Mutating a nanobody against a Strongyloididae CAP domain protein

The target was a CAP domain-containing protein from Strongyloididae, possibly a single domain of it: MKKYFLIFFIFFFQVLSQDNNITLCNDHFMTSYLRDYVVWYHNQKRLSLSTKNTCLPIAKKLNELTYDCNLENTAVNASMSCKLELYDDDEIGENLYMGNNALDYIYNVNDALERWWTQHINLESIYFNHTHNILNFGQMAWADSLRVGCAVKTCNTKTLFICHYQPRGNIVGEPIYNIETQCSNGTNCKSFNGNFCNNITGYC

The starting binder was a nanobody of 114 residues: QVQLVESGGGLVQAGGSLRLSCAASGSTFSDYNNGWYRQAPGKQRELVAAIFQPGFIGYADSVKGRFTLSRDNAKNTVYLQMNSLKPEDTAVYYCNVFSEEQYWGQGTQVTVSS

Predicted structure:
């Protein structure tokens, strides 16, 4: 009767959950929703670099990022200090953020992603240089990066958010991405407070 | 100032359905990210579902396949259709919008009896 059916159902579920454990990311604060949002945000912004209506130099198509649970683990390890400190592994790209709202991770994650991407207003050359305050944008837009994994953590009254990337970006003297075409001279650069595109430099 | 008005909460039997609505005034939903959160007694507030610009829709794992988020831009209203409700869905549900600032509704109680 129903009891035997329930017993068989429970046994079947246990077998399936064992198989699924091999692929799970471990950090319970980075929910599947946050992971999906991080990947979606990166990929839609990276795709936008290839449209002819941006104020940035038009990119050849960038790789789509995929979420990587090993990079999530390195981001979790990096978060343990609760400080904005560079991770000690030069093969891993890293973006760091500390927000003032410990109660709402998705708002802090969104604010981080927006602030990181908005650094593009400082772009003066497609070739990466530390002196132009584009470290976060450079890594997000780095054409050759393939994978991202992140951690979010409450640190007292603040939220620490860290993303790790591989292959790492922001290699001095290398291009952030390969240019397909320069922007058109006089194009209104909505993202630069109404500045106009300079078709000689390709920047606003 | 954005004001948010939730409606549609109430008491429902397990397995039942409810549809929550959130209407905005003073702003247009299509210009913001927006979502639904819930808070059960003694627990932290959690994200249930959200729409992010230009069109990302995401759900918490606990509600995937049972809840559907939608937005009617002409009516400036966000809906949360909640099907196959369970006692663990009992909570105060909050509508929210944000961009550079956050705005919250007052919340609507959903109670699912077994």
């Amino acid at each position: 009767m129903k009891k035997y059916f329930l017993i068989f159902f429970i046994f079947f579920f246990q077998v399936l959950s064992q198989d699924n454990n091999i692929t799970l990311c471990n950090d319970h604060f980075m929910t599947s929703y946050l992971r999906d949002y991080v990947v979606w945000y990166h990929n839609q912004k990276r795709l936008s670099l290839s449209t002819k209506n941006t104020c940035l130099p038009i990119a050849k198509k960038l790789n789509e990022l995929t979420y990587d649970c090993n990079l999530e683990n390195t981001a979790v390890n990096a978060s343990m200090s609760c400080k904005l400190e560079l991770y000690d592994d030069d093969e891993i790209g890293e973006n760091l953020y500390m927000g003032n709202n410990a109660l709402d991770y998705i708002y802090n994650v969104n604010d981080a992603l927006e602030r990181w991407w908005t650094q593009h207003i400082n772009l003066e050359s497609i070739y990466f240089n530390h002196t132009h305050n584009i470290l976060n944008f450079g890594q997000m837009a780095w054409a050759d990066s393939l994978r991202v994994g992140c951690a979010v953590k409450t640190c007292n009254t603040k939220t620490l958010f860290i993303c790790h990337y591989q292959p790492r970006g922001n290699i001095v003297g290398e291009p952030i991405y390969n240019i397909e075409t320069q922007c058109s001279n006089g194009t209104n650069c909505k993202s630069f407070n109404g500045n106009f595109c300079n078709n000689i430099t390709g920047y606003c | 100032q954005v004001q948010l008005v939730e409606s549609g909460g109430g008491l429902v039997q397990a397995g039942g359905s409810l549809r929550l609505s959130c209407a905005a005034s003073g702003s247009t939903f299509s210009d913001y990210n927006n979502g639904w959160y819930r808070q059960a007694p003694g627990k932290q507030r959690e994200l249930v579902a959200a729409i992010f610009q230009p069109g990302f829709i995401g759900y918490a794992d606990s509600v995937k396949g049972r809840f559907t988020l939608s937005r009617d831009n002409a009516k400036n209203t966000v809906y949360l259709q909640m099907n196959s409700l369970k006692p663990e869905d009992t909570a105060v549900y909050y509508c929210n919008v944000f961009s550079e600032e956050q705005y919250w509704g007052q919340g609507t109680q959903v109670t699912v009896s077994s």

The site was largely helical. The target's S32, Y33, D36, Y37 and W40 formed one patch, while its I106, Y107 and N110, together with the loop residues L103 and D104, formed another. Numbering runs sequentially along each chain, with no antibody scheme. However plausible they sound, all the structures and binding effects here were computed, and none was measured.

At the start, the binder's CDR2 laid F56 against target Y33, D36, Y37 and W40, P54 against W40, and F52 against Y33, Y37, I106 and N110. In CDR3, F98 rested on target Y107 and N110, while N96 hydrogen-bonded to Y107 and Q102 leaned on it. From the framework, the binder's own Y37 met target D104 and I106, L47 met Y33, and D61 hydrogen-bonded to S32. A script chose the mutations, all in the binder, and built each candidate on the running best.

Candidate 1. In terms of predicted binding, Y59D+N96L was a large step backward from the running best, at this point the starting design. In CDR2, Y59 had only grazed target Y33, while in CDR3, N96 had hydrogen-bonded to target Y107. Leucine cannot make that bond with its side chain, and aspartate replaced a ring with a charge. The candidate had no reliable placement on the target, and either mutation could have been responsible.

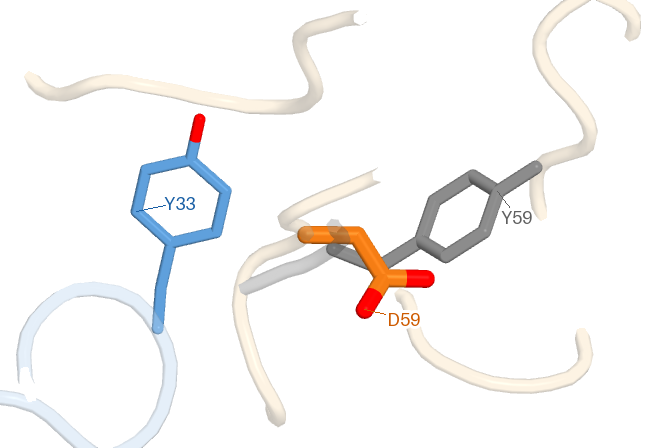
Y59D near target Y33, with the variant laid onto the earlier pose, the old side chain in gray, the new one in orange and target residues in blue. Here and below, any dashes link polar atoms that lie close in one sampled model; some don't hold up in repeat predictions, and the text doesn't count them.

Candidate 2. Given F98W, the binder was expected to bind the target worse. The CDR3 phenylalanine had rested on target Y107 and N110, and with tryptophan there the complex could not be modelled with confidence. Both side chains are aromatic, and no new contacts were available to explain why the exchange failed in this background. The starting design stayed.

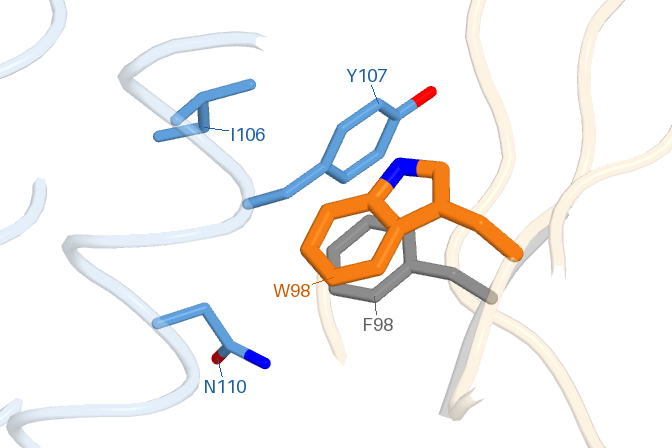
F98W beside target I106, Y107 and N110.

Candidate 3. With F52M+F98L, predicted binding improved. In CDR2, M52 kept the phenylalanine's contacts with target Y37, I106 and N110 but let go of Y33. In CDR3, L98 gave up Y107 and N110 and merely brushed D104 and I106. Binder Y37 also stopped packing against target D104, and Q102 against Y107. Thinner contacts hardly explained the gain. Flexible methionine may have fitted between the two patches more easily than a rigid ring, but neither mutation was tested alone. Both were carried forward.

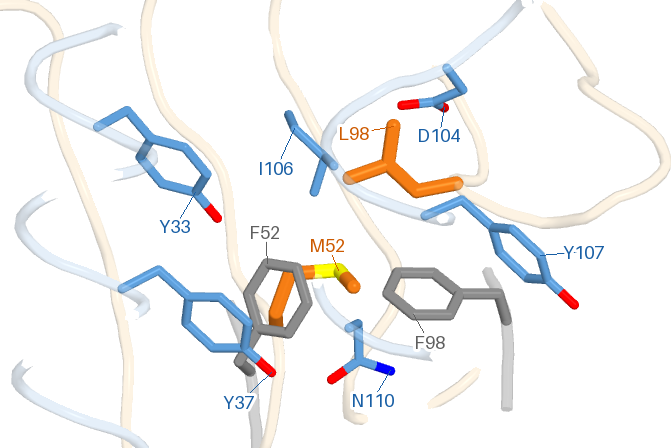
F52M+F98L among target Y33, Y37, D104, I106, Y107 and N110.

Candidate 4. Next to the running best, the F56R variant was predicted to bind far worse. This CDR2 phenylalanine had nestled among target Y33, D36, Y37 and W40. Arginine might in principle pair with D36 or lie against an aromatic ring, but no dependable pose emerged. The likely cost was the loss of a flat, nonpolar ring from a mostly aromatic patch, and F56 was retained.

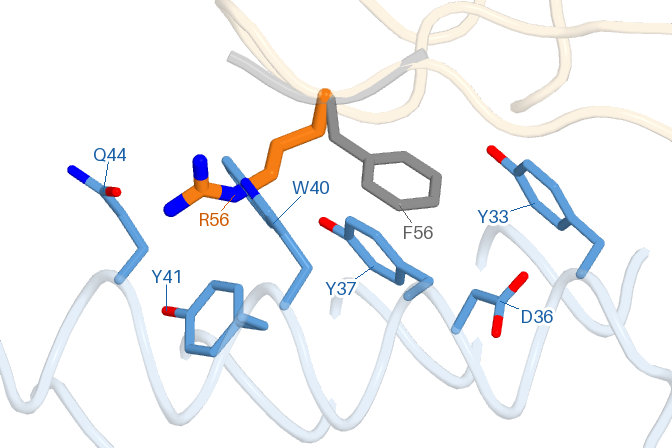
F56R, laid onto the earlier pose, with target Y33, D36, Y37 and W40.

Candidate 5. The short version for P54G was a prediction of better binding. In the running best, this CDR2 proline no longer had a stable contact with the target, and glycine came only just within reach of target W40. The gains lay in CDR3, where L98 settled onto target I106 and Q102 onto L103. Removing proline's bulk and backbone constraint may have let the binder seat itself more comfortably. G54 joined the running best.

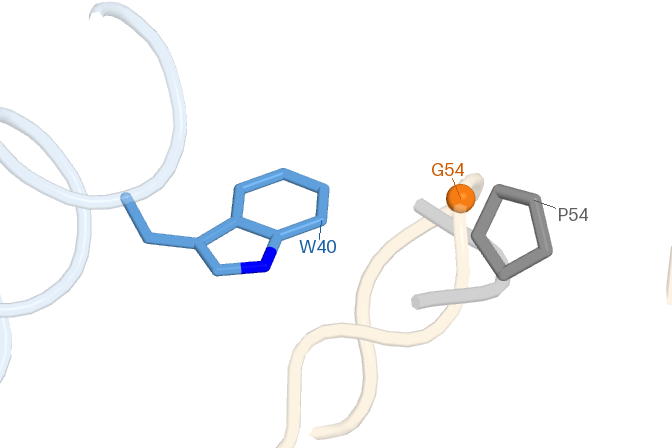
P54G next to target W40.

Candidate 6. For G54V+L98W, the computed verdict was roughly neutral for binding. V54 packed against target Y37 and W40, where glycine had barely reached W40, and W98 added target Y107 to leucine's contact with I106. Binder N96 and Q102 both gained hydrogen bonds to Y107, and Q102 shifted its packing there from L103. However, binder Y37 lost a hydrogen bond to target D104, and A50 came away from target Y33. The new contacts brought no net advantage, and the pair was set aside.

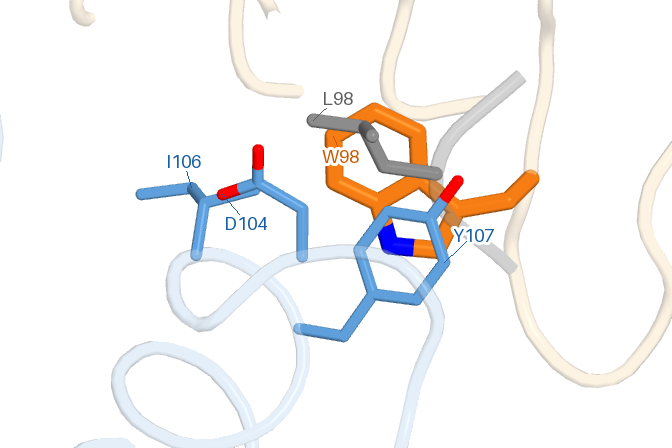
The L98W mutation of this pair, with target D104, I106 and Y107.

Candidate 7. F56N+G58Q was a major predicted setback relative to the running best. Both positions lay in CDR2, where F56 had covered target Y33, D36, Y37 and W40, and G58 had skimmed Y33. No trustworthy pose was found. A small polar amide seemed a poor substitute for the ring, in keeping with the arginine result, although glutamine could also have crowded the space left by glycine. Neither mutation was kept.

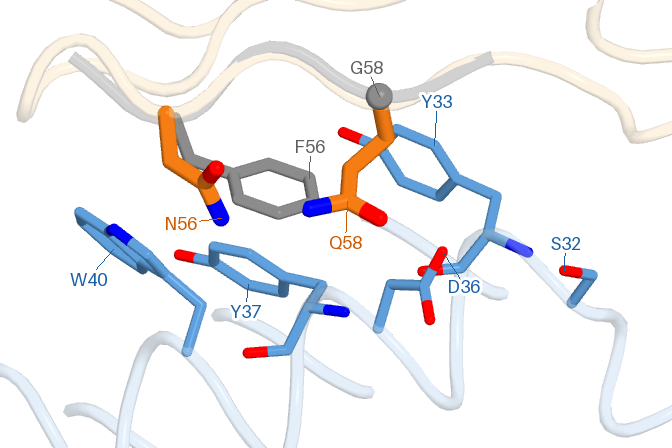
F56N+G58Q, laid onto the earlier pose, with target S32, Y33, D36, Y37 and W40.

Candidate 8. Given L98W alone, the binder was expected to bind the target far better. Leucine had reached target I106, whereas the broad indole spanned both I106 and Y107. Binder N33, in CDR1, gained a hydrogen bond to target N110, and framework L47 closed onto D104 and I106. These gains apparently outweighed the loss of binder Y37's hydrogen bond to D104 and of the packing of A50 and F56 against target Y33. W98 was carried forward. Since candidate 6 differed only by V54, that valine had evidently cancelled the benefit despite its extra contacts. Tryptophan had also fared poorly in candidate 2, with F52 and P54 still present, so its value seemed to depend on CDR2.

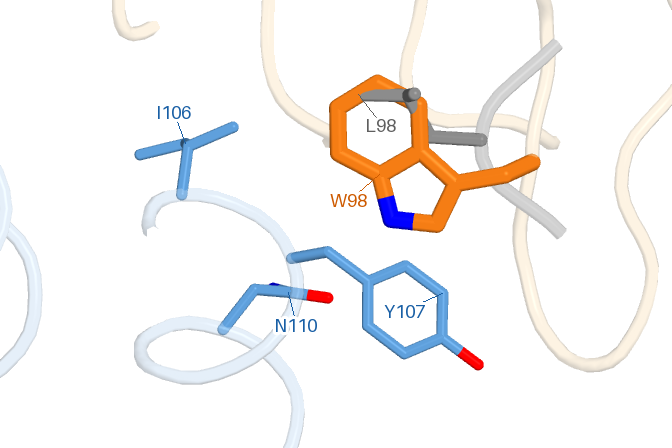
L98W with target I106, Y107 and N110, the old binder laid onto the new pose.

Candidate 9. With W98E, predicted binding worsened sharply. Glutamate only grazed target I106 and Y107, which the indole had covered. The surrounding contacts reverted too: binder N33 lost its bond to target N110 and L47 left D104 and I106, while binder Y37 regained D104, and A50 and F56 regained target Y33. A carboxylate probably offered little to this nonpolar surface, so W98 stayed.

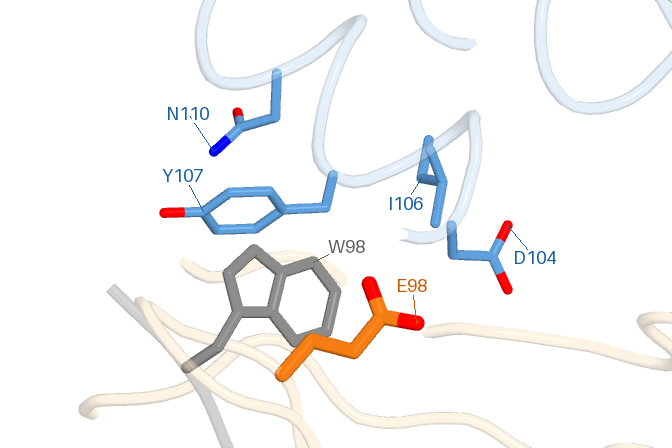
W98E near target D104, I106, Y107 and N110.

Candidate 10. Compared with the running best, the Q53D+W98V variant bound far worse in the prediction. At CDR2 position 53, aspartate just brushed target W40, as glutamine had. V98 held target Y107 but lost I106. Binder N33 lost its bond to N110, and binder Y37 and L47 both came off D104. A new salt bridge from binder K64 to target D36 and packing of Q102 on L103 did not compensate. Valine's short reach was a plausible cause, though a cost from Q53D could not be excluded. Both were dropped.

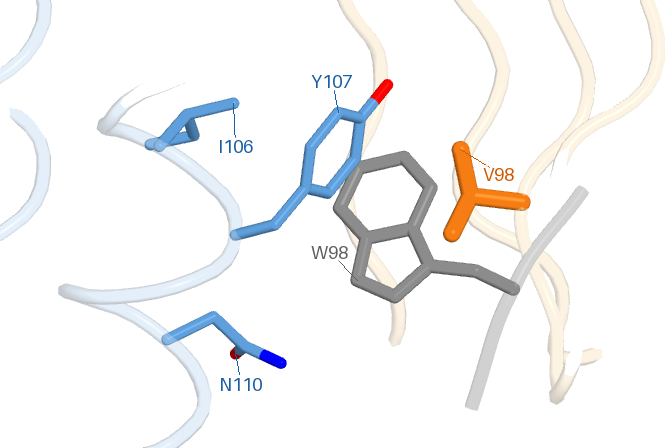
The W98V mutation of this pair, with target I106, Y107 and N110.

Candidate 11. For W98A, the short version was much weaker predicted binding. Alanine made no lasting contact with the target, leaving I106 and Y107 without the indole. Binder N33 again lost N110, and L47 lost D104 and I106. F56 regained target Y33 and the K64 salt bridge to D36 reappeared, to little avail. Since alanine added no charge, losing the large ring seemed enough to explain the decline. W98 remained.

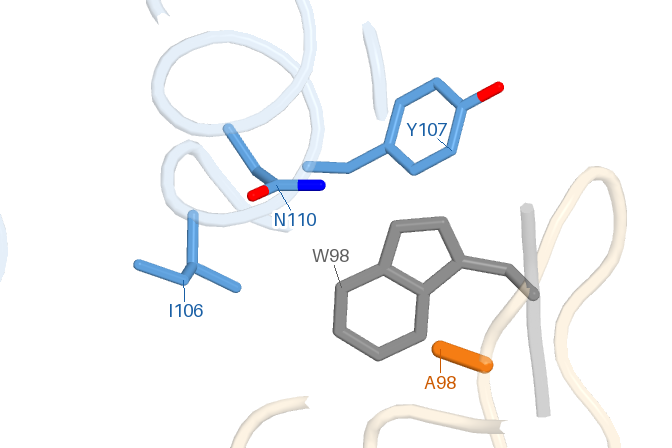
W98A facing target I106, Y107 and N110.

Candidate 12. The verdict on S99K was essentially no effect on computed binding. This CDR3 serine had been at the very edge of target Y107, and lysine found no consistent partner. Its charge presumably stayed in solvent, and the running best kept its serine.

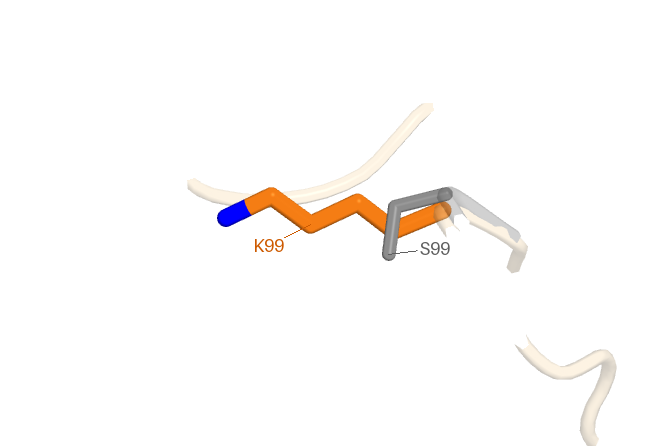
S99K, with no target residue close enough to be drawn.

Candidate 13. In predicted binding, F56L fell a long way below the running best. F56 had been packed against target D36, Y37 and W40, and with leucine the binder had no convincing placement. Because leucine is also hydrophobic, this suggested that the patch needed the size or flat aromatic face of phenylalanine. F56 stayed in place.

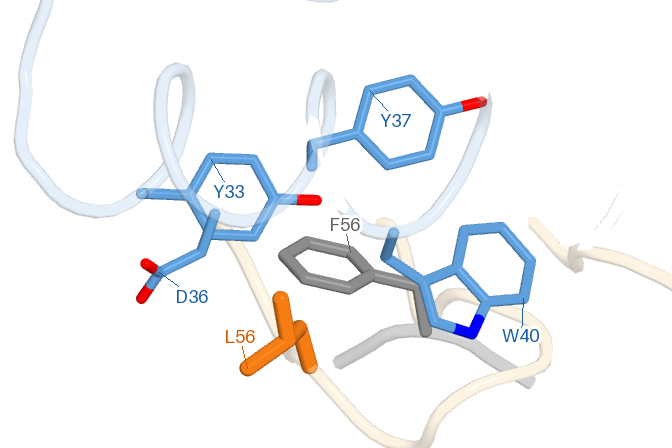
F56L among target Y33, D36, Y37 and W40.

Candidate 14. With Y59M+Q102V, the binder was expected to bind less well. M59 in CDR2 grazed target Y33 and V102 in CDR3 grazed target Y107, much as the old residues had. Elsewhere, binder Y37 lost its packing against target D104, and L47 against I106. These peripheral changes may have shifted the framework, but the local contacts did not show how, or which mutation mattered. The pair was discarded.

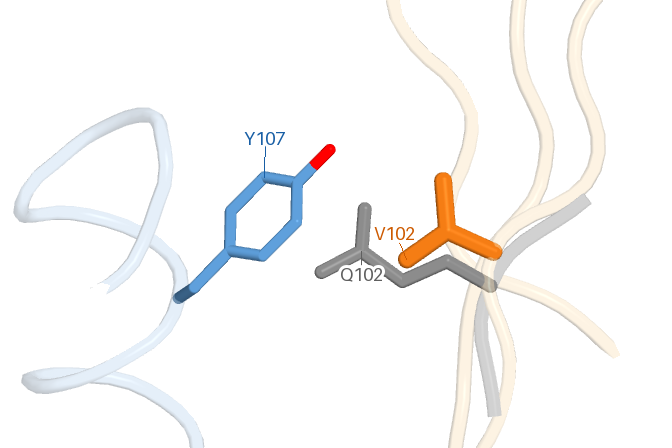
The Q102V mutation of this pair, beside target Y107.

Candidate 15. With W98Y, modelled binding dropped steeply. Tyrosine kept target Y107 and reached L103 but lost I106, and binder L47 came away from D104 and I106. An aromatic ring as such was therefore insufficient. The larger indole appeared better shaped to cover I106 and Y107 together, and it was retained.

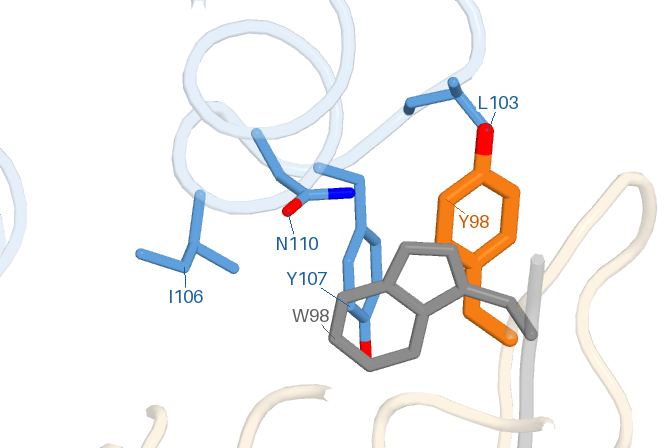
W98Y with target L103, I106, Y107 and N110.

Candidate 16. Against the running best, the S99R variant was predicted to bind about equally well. Serine's glancing contact with target Y107 disappeared, and arginine formed no persistent one. As with lysine, the position seemed to tolerate a long positive side chain without using it, and the mutation was not adopted.

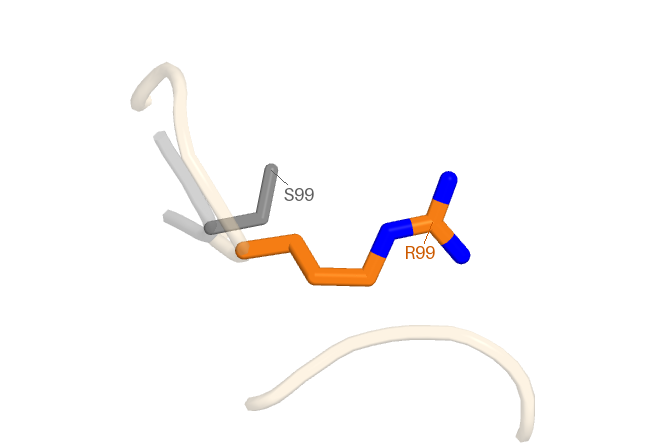
S99R, with no target residue near enough to be shown.

The best design overall was candidate 8, which differed from the start by F52M+P54G+F98W. It had a confidently modelled interface and was predicted to bind far better than the starting nanobody.

Its sequence was: QVQLVESGGGLVQAGGSLRLSCAASGSTFSDYNNGWYRQAPGKQRELVAAIMQGGFIGYADSVKGRFTLSRDNAKNTVYLQMNSLKPEDTAVYYCNVWSEEQYWGQGTQVTVSS

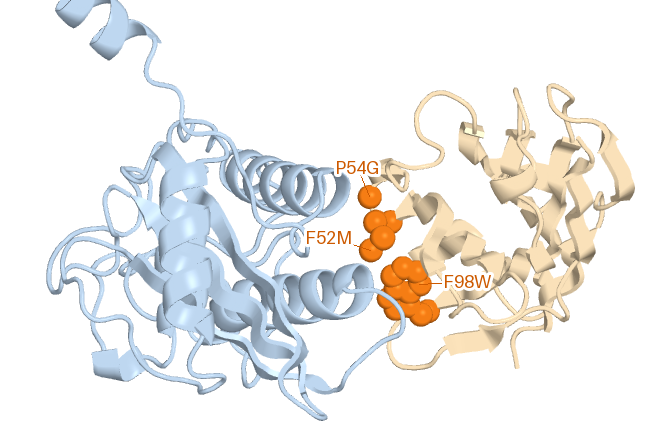
The whole final complex, with the target in pale blue, the binder in pale orange and the side chains that differ from the start as orange spheres.

For this target, the predictions favored two aromatic anchors on the binder: phenylalanine at 56 against target D36, Y37 and W40, and tryptophan at 98 across target I106 and Y107. Tryptophan paid off with methionine at 52, packed against target Y37, I106 and N110, and with glycine at 54 rather than a bulkier residue. Around the anchors, binder N33 and D61 supplied hydrogen bonds to target N110 and S32. Hydrophobic framework side chains completed the interface, with binder L47 on target Y33, D104 and I106, binder Y37 on target D104, and binder W104 on target L103.

The predictions argued against charged, small polar or aliphatic replacements at either anchor, and even against tyrosine at 98. They gave reason for caution at 53, 58, 59, 96 and 102, which changed only within unfavorable pairs, and they offered no reward for a positive charge at 99. Above all, they favored keeping both rings well seated over adding contacts at the rim.